An arginine on a strand of the target, small ribosomal subunit protein uS10 from a Micrarchaeota archaeon, stands out at this site: the starting antibody Fv meets it with two aspartates, while two basic side chains lie close by. The site also takes in a largely hydrophobic stretch of strand ending at another arginine. All structures and outcomes here are predictions from a model, and none has been checked by experiment.

Target: MGKVRIKLLGRDSKELDELCRQIVEIAKAGGVRVSGPIPLPTKKLIVPTRRTPCGDGSDTYERWIMKIHKRLIEIEGDERILRQIIRVKVPDTVRIEMTIS

Starting design: VH: QVQLQQSGPRLVRPSQTLSLTCAISGDSIKMFDNRWSWIRQSPSRGLEWLGRTYHLIAWRNDYAVSVKSRITVNPDTSRNQFTLQLNSVTPEDTALYYCARAKVIIGSGGGTYFDYWGQGTLVTVSS VL: QSALTQPASVSGSPGQSITISCTGTSSDIGGYNYVNWYQQHPDKAPKVLLYEVSKRPSGVSSRFSGSKSGNTASLTISGLQAEDQADYHCSSLDNNAEVVFGGGTKLTVL

Folding the sequences together gives this model.
């Protein structure tokens, strides 16, 4: 019986928390053990962009910073429950990574 | 598994537009940490990055200065693909063209590396 | 014309260590720690070996290591094997936020 780790990454913490709520409800309704959602440390996504050429003449670039929020959910492995979780509609602003241990 | 599948013509006449398509499976073109690039390879210039498209809040494009006046890279979210258009080609644009995914390393200074590549398309520009 | 300079070729015998250099300027390799190394076998797309100078992706052998000093990055291959015979390319981020590549190095395993 393996554990399933579900990591959710995105820029909108409210969106992540709503997705986490949906996943946790599926697991609880299915009677499997669930822990989380655990907020993991927020990380930065750095976007280097070419600085506009007006007035500078320099080749240095600008950095745009986006905060990436992270959540972790662990559930007992159950094929029936995992099939339900896979059906959750995930927006393109959220990356989900699942691993089985 | 992410896969990139290229398509497009292999022979283009000078002054015309080179047009290639890269279809993506196993990941979303719109994912915030993906960067979708075109790279070409020739014996005289080696590997040459041409440009990229990606989506953060809106679609963005970055183009190599050497081709900026002639290049367009267009995403197509409905088909999960992106295209290269290179206008006014000359025989010096003859090369093996690749599409590639670069993943942004979250929590670093913005470094990327190309982890998935298309199969390559040898495009010849000649009369 | 590549922005980064690599030797055109290197060779070594099985079991030996070899080093491939990649030299740029303060505007790329010297200014940033975003040197990547790619291996390319004939008729294949490049495959990443190292990123951020010395980090290995999952699945890449520990025989591949990287370092940087000033404007020069180095790829070292230890315990050379026949399948290491390939072309090797370096890349870096530059001051224009572009990706620049070296001209490539052909490694021959004797």
């Amino acid at each position: 019986m393996g554990k399933v780790r579900i990591k959710l990454l995105g820029r909108d913490s409210k969106e992540l928390d709503e997705l986490c709520r949906q996943i946790v409800e599926i697991a609880k309704a299915g009677g499997v053990r669930v822990s989380g959602p655990i907020p993991l440390p927020t990380k930065k996504l750095i976007v280097p962009t070419r600085r506009t050429p007006c007035g500078d003449g320099s080749d240095t670039y600008e950095r745009w910073i986006m905060k990436i929020h992270k959540r972790l959910i662990e559930i007992e492995g159950d094929e029936r429950i995992l099939r339900q979780i896979i059906r959750v509609k995930v927006p393109d602003t959220v990356r989900i990574e699942m691993t089985i241990s | 598994q992410v896969q990139l599948q290229q398509s497009g013509p292999r022979l283009v006449r000078p002054s015309q537009t080179l047009s290639l398509t890269c279809a993506i499976s196993g990941d979303s073109i719109k994912m915030f940490d993906n960067r979708w690039s075109w790279i070409r390879q020739s014996p005289s210039r080696g590997l040459e990055w041409l440009g990229r498209t990606y989506h953060l809040i809106a679609w963005r494009n970055d183009y190599a200065v050497s081709v900026k006046s002639r290049i367009t890279v267009n995403p197509d979210t409905s088909r999960n693909q992106f295209t290269l258009q290179l206008n006014s080609v000359t025989p010096e644009d003859t090369a093996l063209y690749y599409c590639a995914r670069a993943k942004v390393i979250i929590g670093s200074g913005g470094g990327t590396y190309f982890d998935y590549w298309g199969q390559g398309t040898l495009v010849t520009v000649s009369s | 014309q590549s922005a980064l300079t690599q030797p055109a070729s290197v060779s070594g015998s099985p079991g030996q260590s070899i080093t491939i250099s990649c030299t740029g300027t303060s505007s790329d390799i010297g200014g940033y720690n975003y040197v990547n190394w790619y291996q390319q076998h004939p008729d294949k797309a490049p495959k990443v070996l190292l990123y951020e100078v010395s980090k290995r992706p999952s699945g890449v052998s520990s025989r591949f290591s990287g370092s940087k000093s000033g404007n020069t990055a180095s790829l070292t291959i230890s315990g050379l094997q026949a399948e290491d015979q390939a072309d090797y390319h370096c890349s870096s981020l530059d001051n224009n936020a572009e990706v620049v590549f070296g001209g490539g190095t052909k490694l021959t395993v004797l």

HC and LC mark the antibody's heavy and light chains, and residues without either label belong to the target. Numbering is sequential along each chain.

## Trial 1: HC Asp33

HC Asp33→Tyr, in CDR-H1, is predicted to diminish binding. The aspartate forms a salt bridge with the target's Arg95, and the variant cannot be placed reliably. Removing a negative charge probably matters because HC Arg101 and HC Lys103 also lie near that arginine.

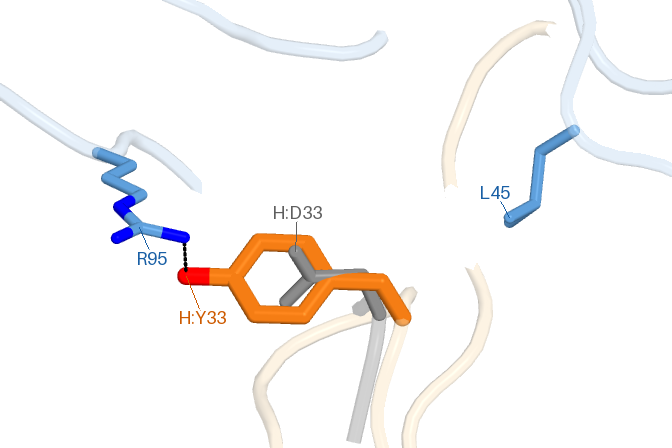
HC Asp33→Tyr beside Leu45 and Arg95, with the old side chain gray, the new one orange and target residues blue. In every panel, a dashed line is a polar contact in that particular model; the discussion ignores those that don't recur across predictions.

## Trial 2: HC Gly109

With HC Gly109→Tyr, predicted affinity falls sharply. This CDR-H3 glycine only grazes Ile46, and no dependable binding arrangement emerges with tyrosine. The loop may lack room for a ring, or may need glycine's backbone freedom.

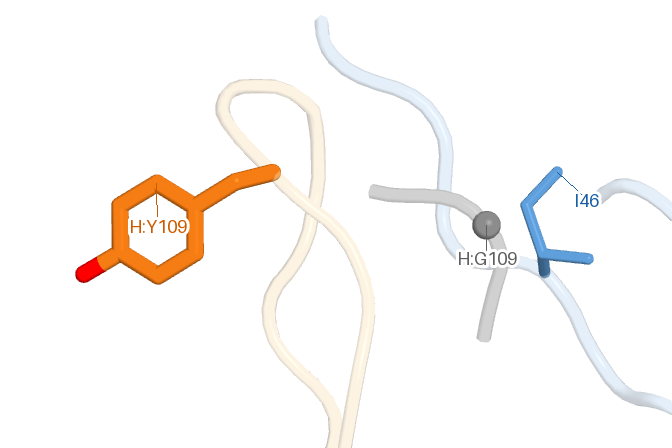
HC Gly109→Tyr near Ile46, overlaid on the earlier design's pose.

## Trial 3: HC Ile57 and LC Asn95

The HC Ile57→Asn/LC Asn95→Phe variant is predicted to bind much more weakly. HC Ile57, in CDR-H2, brushes Arg11, while LC Asn95, in CDR-L3, brushes Asp59 and Tyr61. The variant's placement is uncertain, and such faint contacts do not explain the loss or show which change causes it.

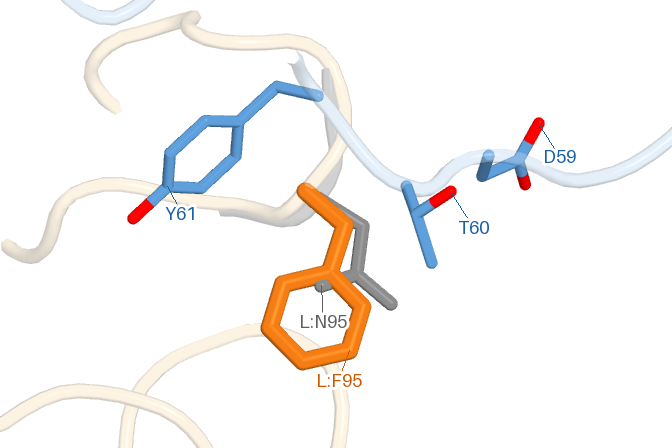
LC Asn95→Phe near Asp59, Thr60 and Tyr61, overlaid on the earlier design's pose.

## Trial 4: HC Arg35

HC Arg35→Gln is predicted to boost binding, and this variant replaces the start as the best design so far. The CDR-H1 arginine lightly touches Leu45 and Val47, the glutamine only Val47. Elsewhere, HC Phe32 trades packing on Leu45 for Arg95, HC Ile106 picks up Leu45, and HC Arg60 settles against Trp64. Removing a charge beside hydrophobic residues plausibly helps, as may the repacking.

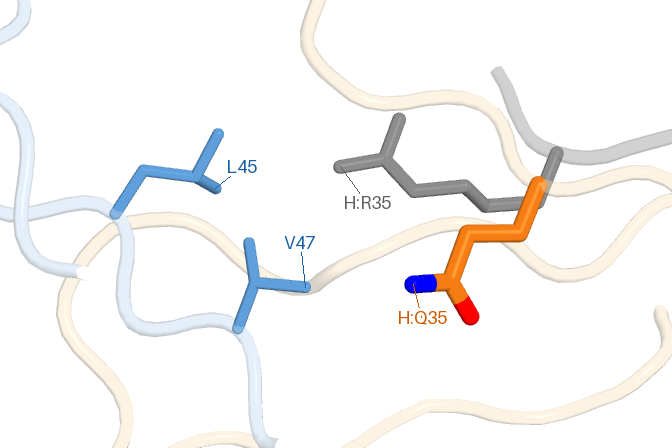
HC Arg35→Gln beside Leu45 and Val47.

## Trial 5: HC Gly110 and LC Asn95

With HC Gly110→Leu/LC Asn95→Trp, the modelled interaction gets much weaker. The CDR-H3 glycine skims Ile46 and Pro48, and the asparagine skims Tyr61. Both changes add bulk, so crowding is possible, but the variant yields no trustworthy structure to confirm it.

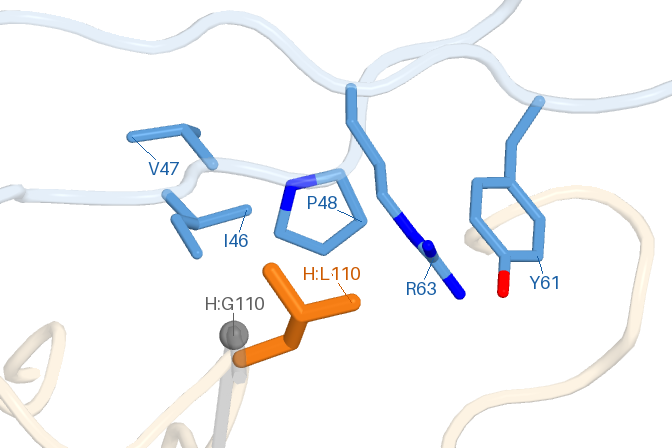
HC Gly110→Leu among Ile46, Val47, Pro48, Tyr61 and Arg63.

## Trial 6: HC Gly110

HC Gly110→Ser alone is predicted to diminish binding greatly, again leaving the complex poorly defined. Since even serine is costly, this spot beside Ile46 and Pro48 probably requires glycine's small size or backbone angles. That could also account for the previous result.

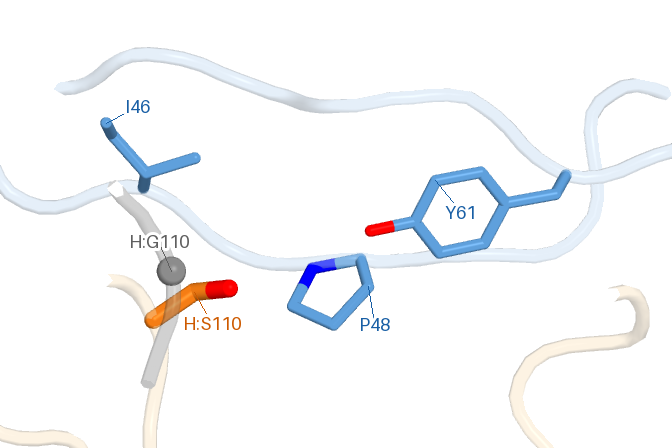
HC Gly110→Ser beside Ile46, Pro48 and Tyr61.

## Trial 7: HC Arg60

HC Arg60→Lys leaves predicted affinity about level and is not kept. The CDR-H2 arginine hydrogen-bonds to Thr49 and the Arg50 backbone, forms a salt bridge with Glu62 and lies against Trp64. Lysine merely rests on Thr49, and HC Leu56 loses its packing with Met66. The contacts do not explain why so little is lost.

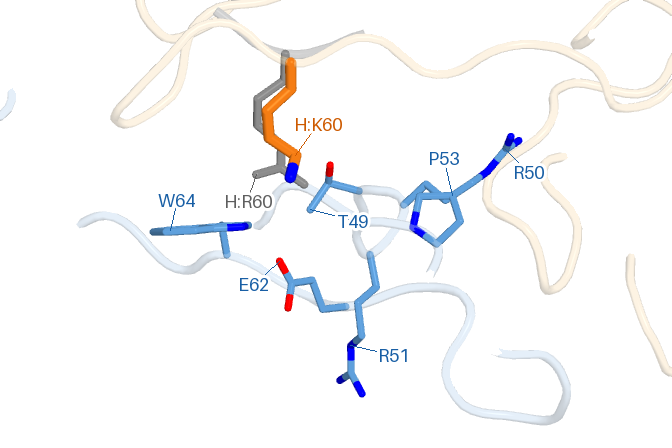
HC Arg60→Lys with Thr49, Arg50, Glu62 and Trp64.

## Trial 8: HC Arg52 and LC Asn95

The HC Arg52→Asn/LC Asn95→Asp variant is predicted to bind far worse. HC Arg52, in CDR-H2, has only marginal contact with Pro48, as LC Asn95 does with Tyr61. Both changes shift the charge in the negative direction, but with no reliable pose, the cause stays open.

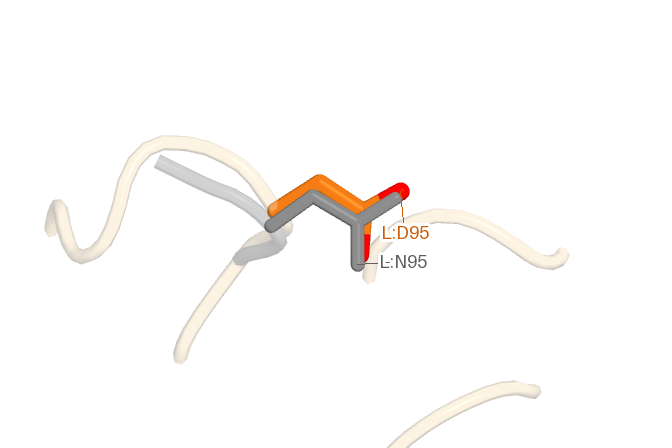
LC Asn95→Asp overlaid on the earlier design's pose, with no target residue close enough to draw.

## Trial 9: HC Met31

Following HC Met31→Ser, predicted affinity falls steeply. The CDR-H1 methionine nestles against Asp92, Val94 and Arg95, whereas the variant finds no convincing fit. Short, polar serine presumably cannot cover the same surface.

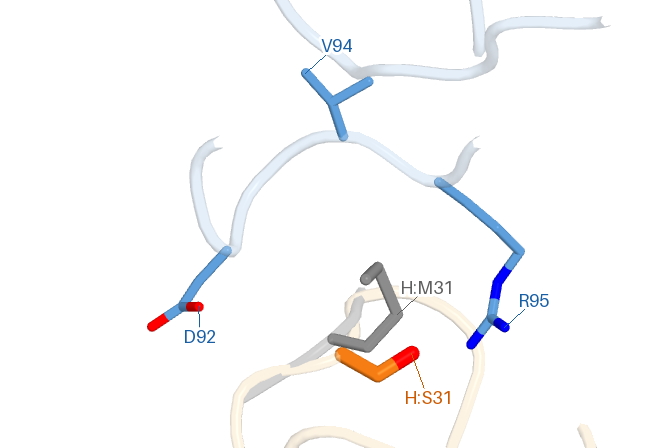
HC Met31→Ser near Asp92, Val94 and Arg95, overlaid on the earlier design's pose.

## Trial 10: HC Asn61

HC Asn61→Trp leaves the modelled interaction essentially unchanged and is not carried forward. Neither side chain at this CDR-H2 position contacts the target consistently, which may be why the bulk is tolerated. A new hydrogen bond from HC Ser28 to Asp92 brings no evident benefit.

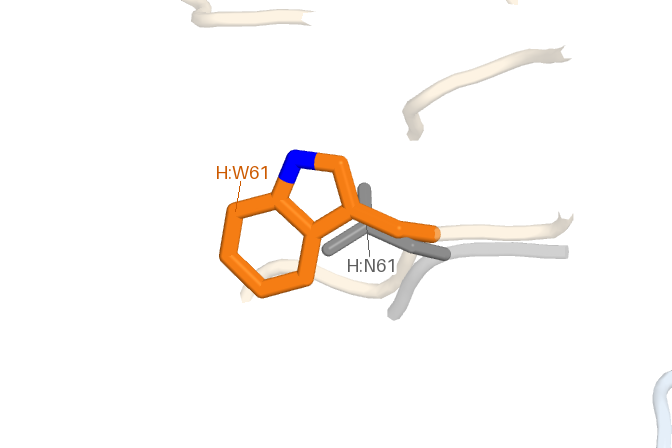
HC Asn61→Trp, with no target residue close enough to draw.

## Trial 11: HC Tyr54

The HC Tyr54→Phe variant is predicted to bind more tightly and becomes the best design so far. Without its hydroxyl, this CDR-H2 ring gives up a hydrogen bond to Thr49 and packs against Val47, while framework residue HC Asp62 gains packing on Thr49. A nonpolar ring seems to suit the valine's surface well enough to outweigh the lost bond.

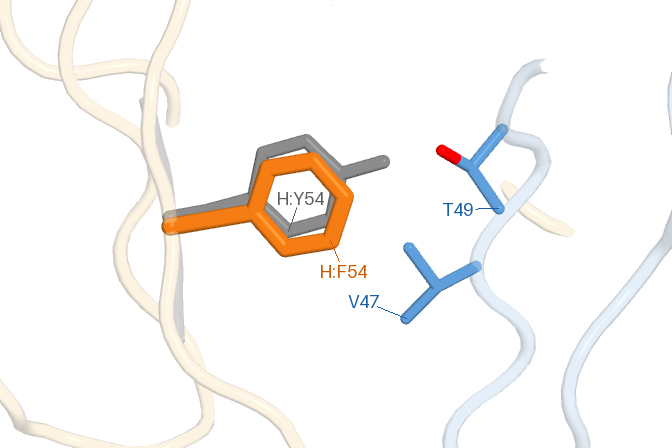
HC Tyr54→Phe beside Val47 and Thr49.

## Trial 12: HC Arg60

HC Arg60→Asn is predicted to diminish binding. Asparagine loses the Glu62 salt bridge and the bond to the Arg50 backbone, and scarcely reaches Trp64. HC Tyr63 also loses its backbone hydrogen bond to Arg50, which now lies near the like-charged HC Lys68. Although HC Phe32 regains Leu45, the shorter, neutral side chain appears to loosen this end of the interface.

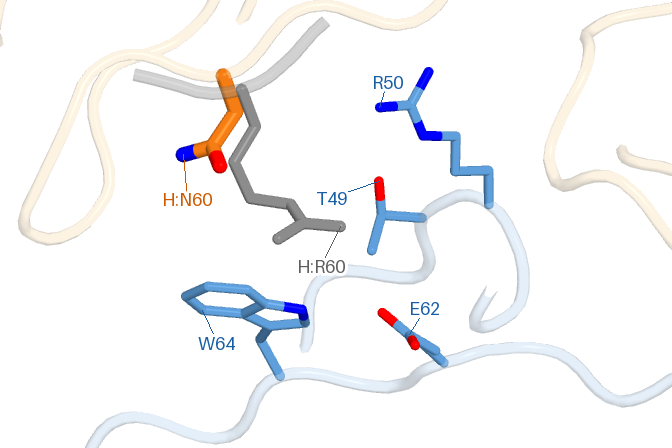
HC Arg60→Asn with Thr49, Arg50, Glu62 and Trp64.

## Trial 13: HC Arg60

With HC Arg60→Ser, the modelled interaction gets weaker. Serine keeps none of arginine's contacts with Arg50, Glu62 and Trp64, and HC Ile106 comes away from Lys43. Taken with lysine and asparagine, this suggests that the position needs length, positive charge or both.

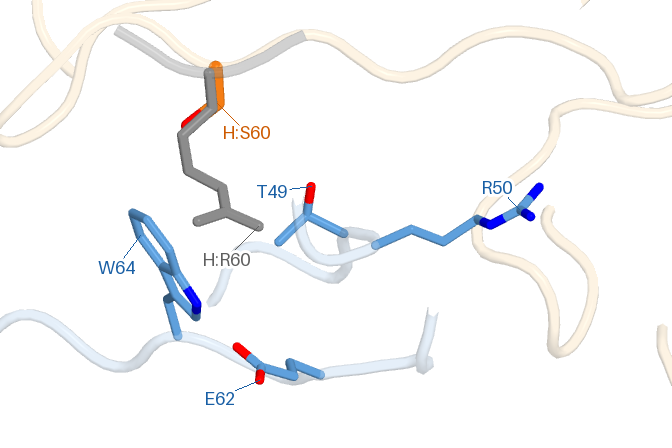
HC Arg60→Ser with Thr49, Arg50, Glu62 and Trp64.

## Trial 14: HC Asp27 and LC Ala97

The HC Asp27→Glu/LC Ala97→Trp variant is predicted to bind worse. In CDR-H1, glutamate preserves the salt bridge to Arg95. In CDR-L3, tryptophan keeps alanine's packing on Thr49 and Tyr61 and adds Pro48, which LC Leu93 loses. The ring may simply displace a useful neighbour, though neither change is tested alone.

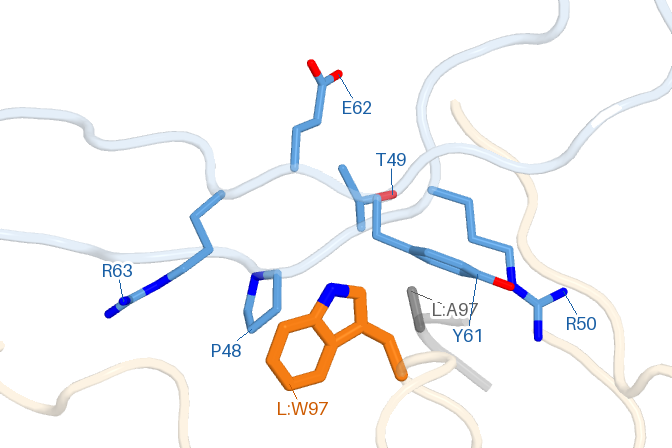
LC Ala97→Trp with Pro48, Thr49, Arg50 and Tyr61.

## Trial 15: HC Arg60 and LC Val99

With HC Arg60→Lys/LC Val99→Thr, predicted affinity rises, and both changes join the best design so far. Lysine gives up the Glu62 salt bridge, keeps the Arg50 backbone bond and Trp64 packing, and adds a hydrogen bond to Thr49. HC Phe32 regains Leu45, and HC Arg52 bonds to the Pro48 backbone. LC position 99, in CDR-L3, has no lasting target contact before or after. Lysine alone is neutral in trial 7, so the gain may reflect an indirect effect of threonine or the presence of HC Phe54.

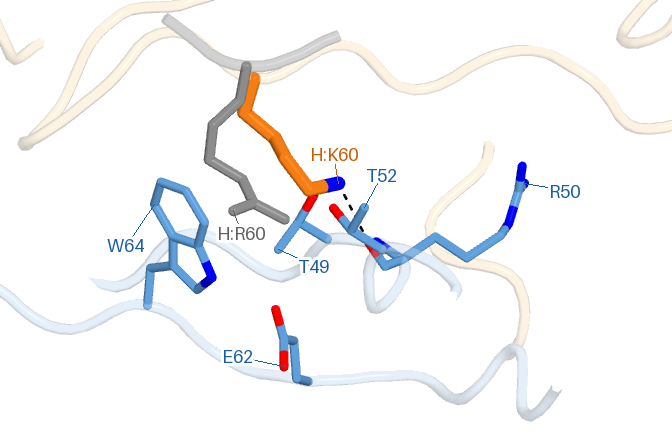
HC Arg60→Lys with Thr49, Arg50, Thr52, Glu62 and Trp64.

## Trial 16: HC Ile57 and HC Lys60

The HC Ile57→Lys/HC Lys60→Ser variant is predicted to bind more weakly. HC position 57 still grazes Arg11 but no longer Trp64, and serine forfeits the contacts with Thr49, Arg50 and Trp64. The result fits the earlier serine trial, although HC Lys57 may contribute by placing a positive charge near Arg11.

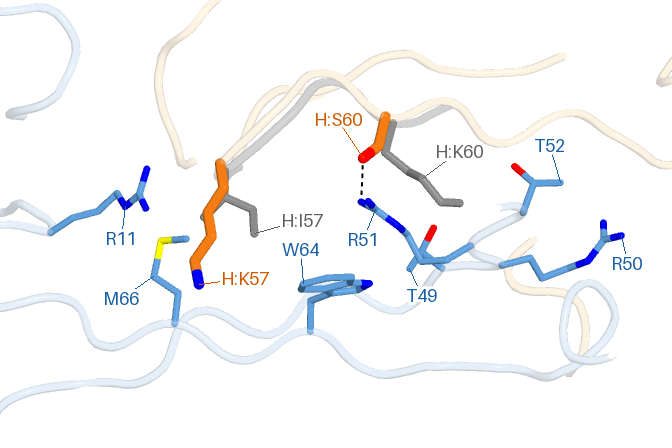
HC Ile57→Lys/HC Lys60→Ser with Arg11, Thr49, Arg50, Trp64 and Met66.

## What the predictions favor

The best design overall comes from trial 15 and carries HC Arg35→Gln/HC Tyr54→Phe/HC Arg60→Lys/LC Val99→Thr. It is predicted to bind far better than the start, with moderate confidence in the modelled interface.

Final design: VH: QVQLQQSGPRLVRPSQTLSLTCAISGDSIKMFDNQWSWIRQSPSRGLEWLGRTFHLIAWKNDYAVSVKSRITVNPDTSRNQFTLQLNSVTPEDTALYYCARAKVIIGSGGGTYFDYWGQGTLVTVSS VL: QSALTQPASVSGSPGQSITISCTGTSSDIGGYNYVNWYQQHPDKAPKVLLYEVSKRPSGVSSRFSGSKSGNTASLTISGLQAEDQADYHCSSLDNNAETVFGGGTKLTVL

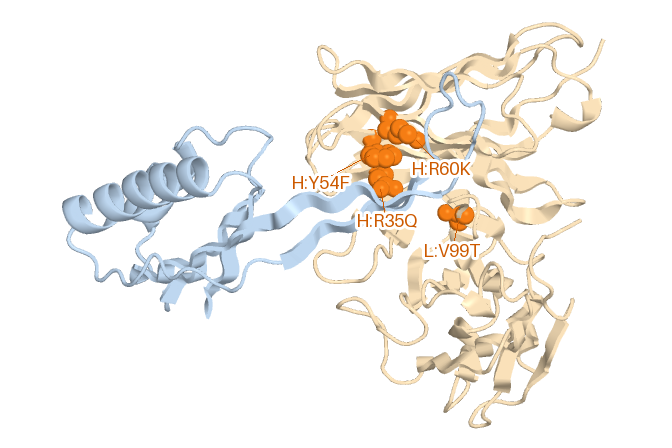
The whole final complex, with the target pale blue, the binder pale orange and side chains that differ from the start as orange spheres.

Around Arg95, the predictions favor acidic partners, supplied by HC Asp27 and HC Asp33, and a long nonpolar side chain at HC position 31. Over Leu45, Val47 and Ile68, they favor hydrophobic cover, including HC Phe32, HC Phe54 and HC Ile106, with neutral glutamine at HC position 35. Near Thr49, Arg50 and Trp64, they favor a long basic side chain at HC position 60, though it need not pair with Glu62. The salt bridge from LC Glu98 to Arg50 and the backbone bond from HC Gly107 to Lys44 appear in both starting and final models, but, like HC Phe32 and HC Ile106, are never probed directly.

The predictions argue against replacing the glycines at HC positions 109 and 110, putting short polar residues at HC positions 31 or 60, or trading HC Asp33 for an aromatic ring. Changes to HC Arg52, HC Ile57 or LC Asn95, and bulk at LC position 97, also merit caution, although that evidence comes only from paired changes.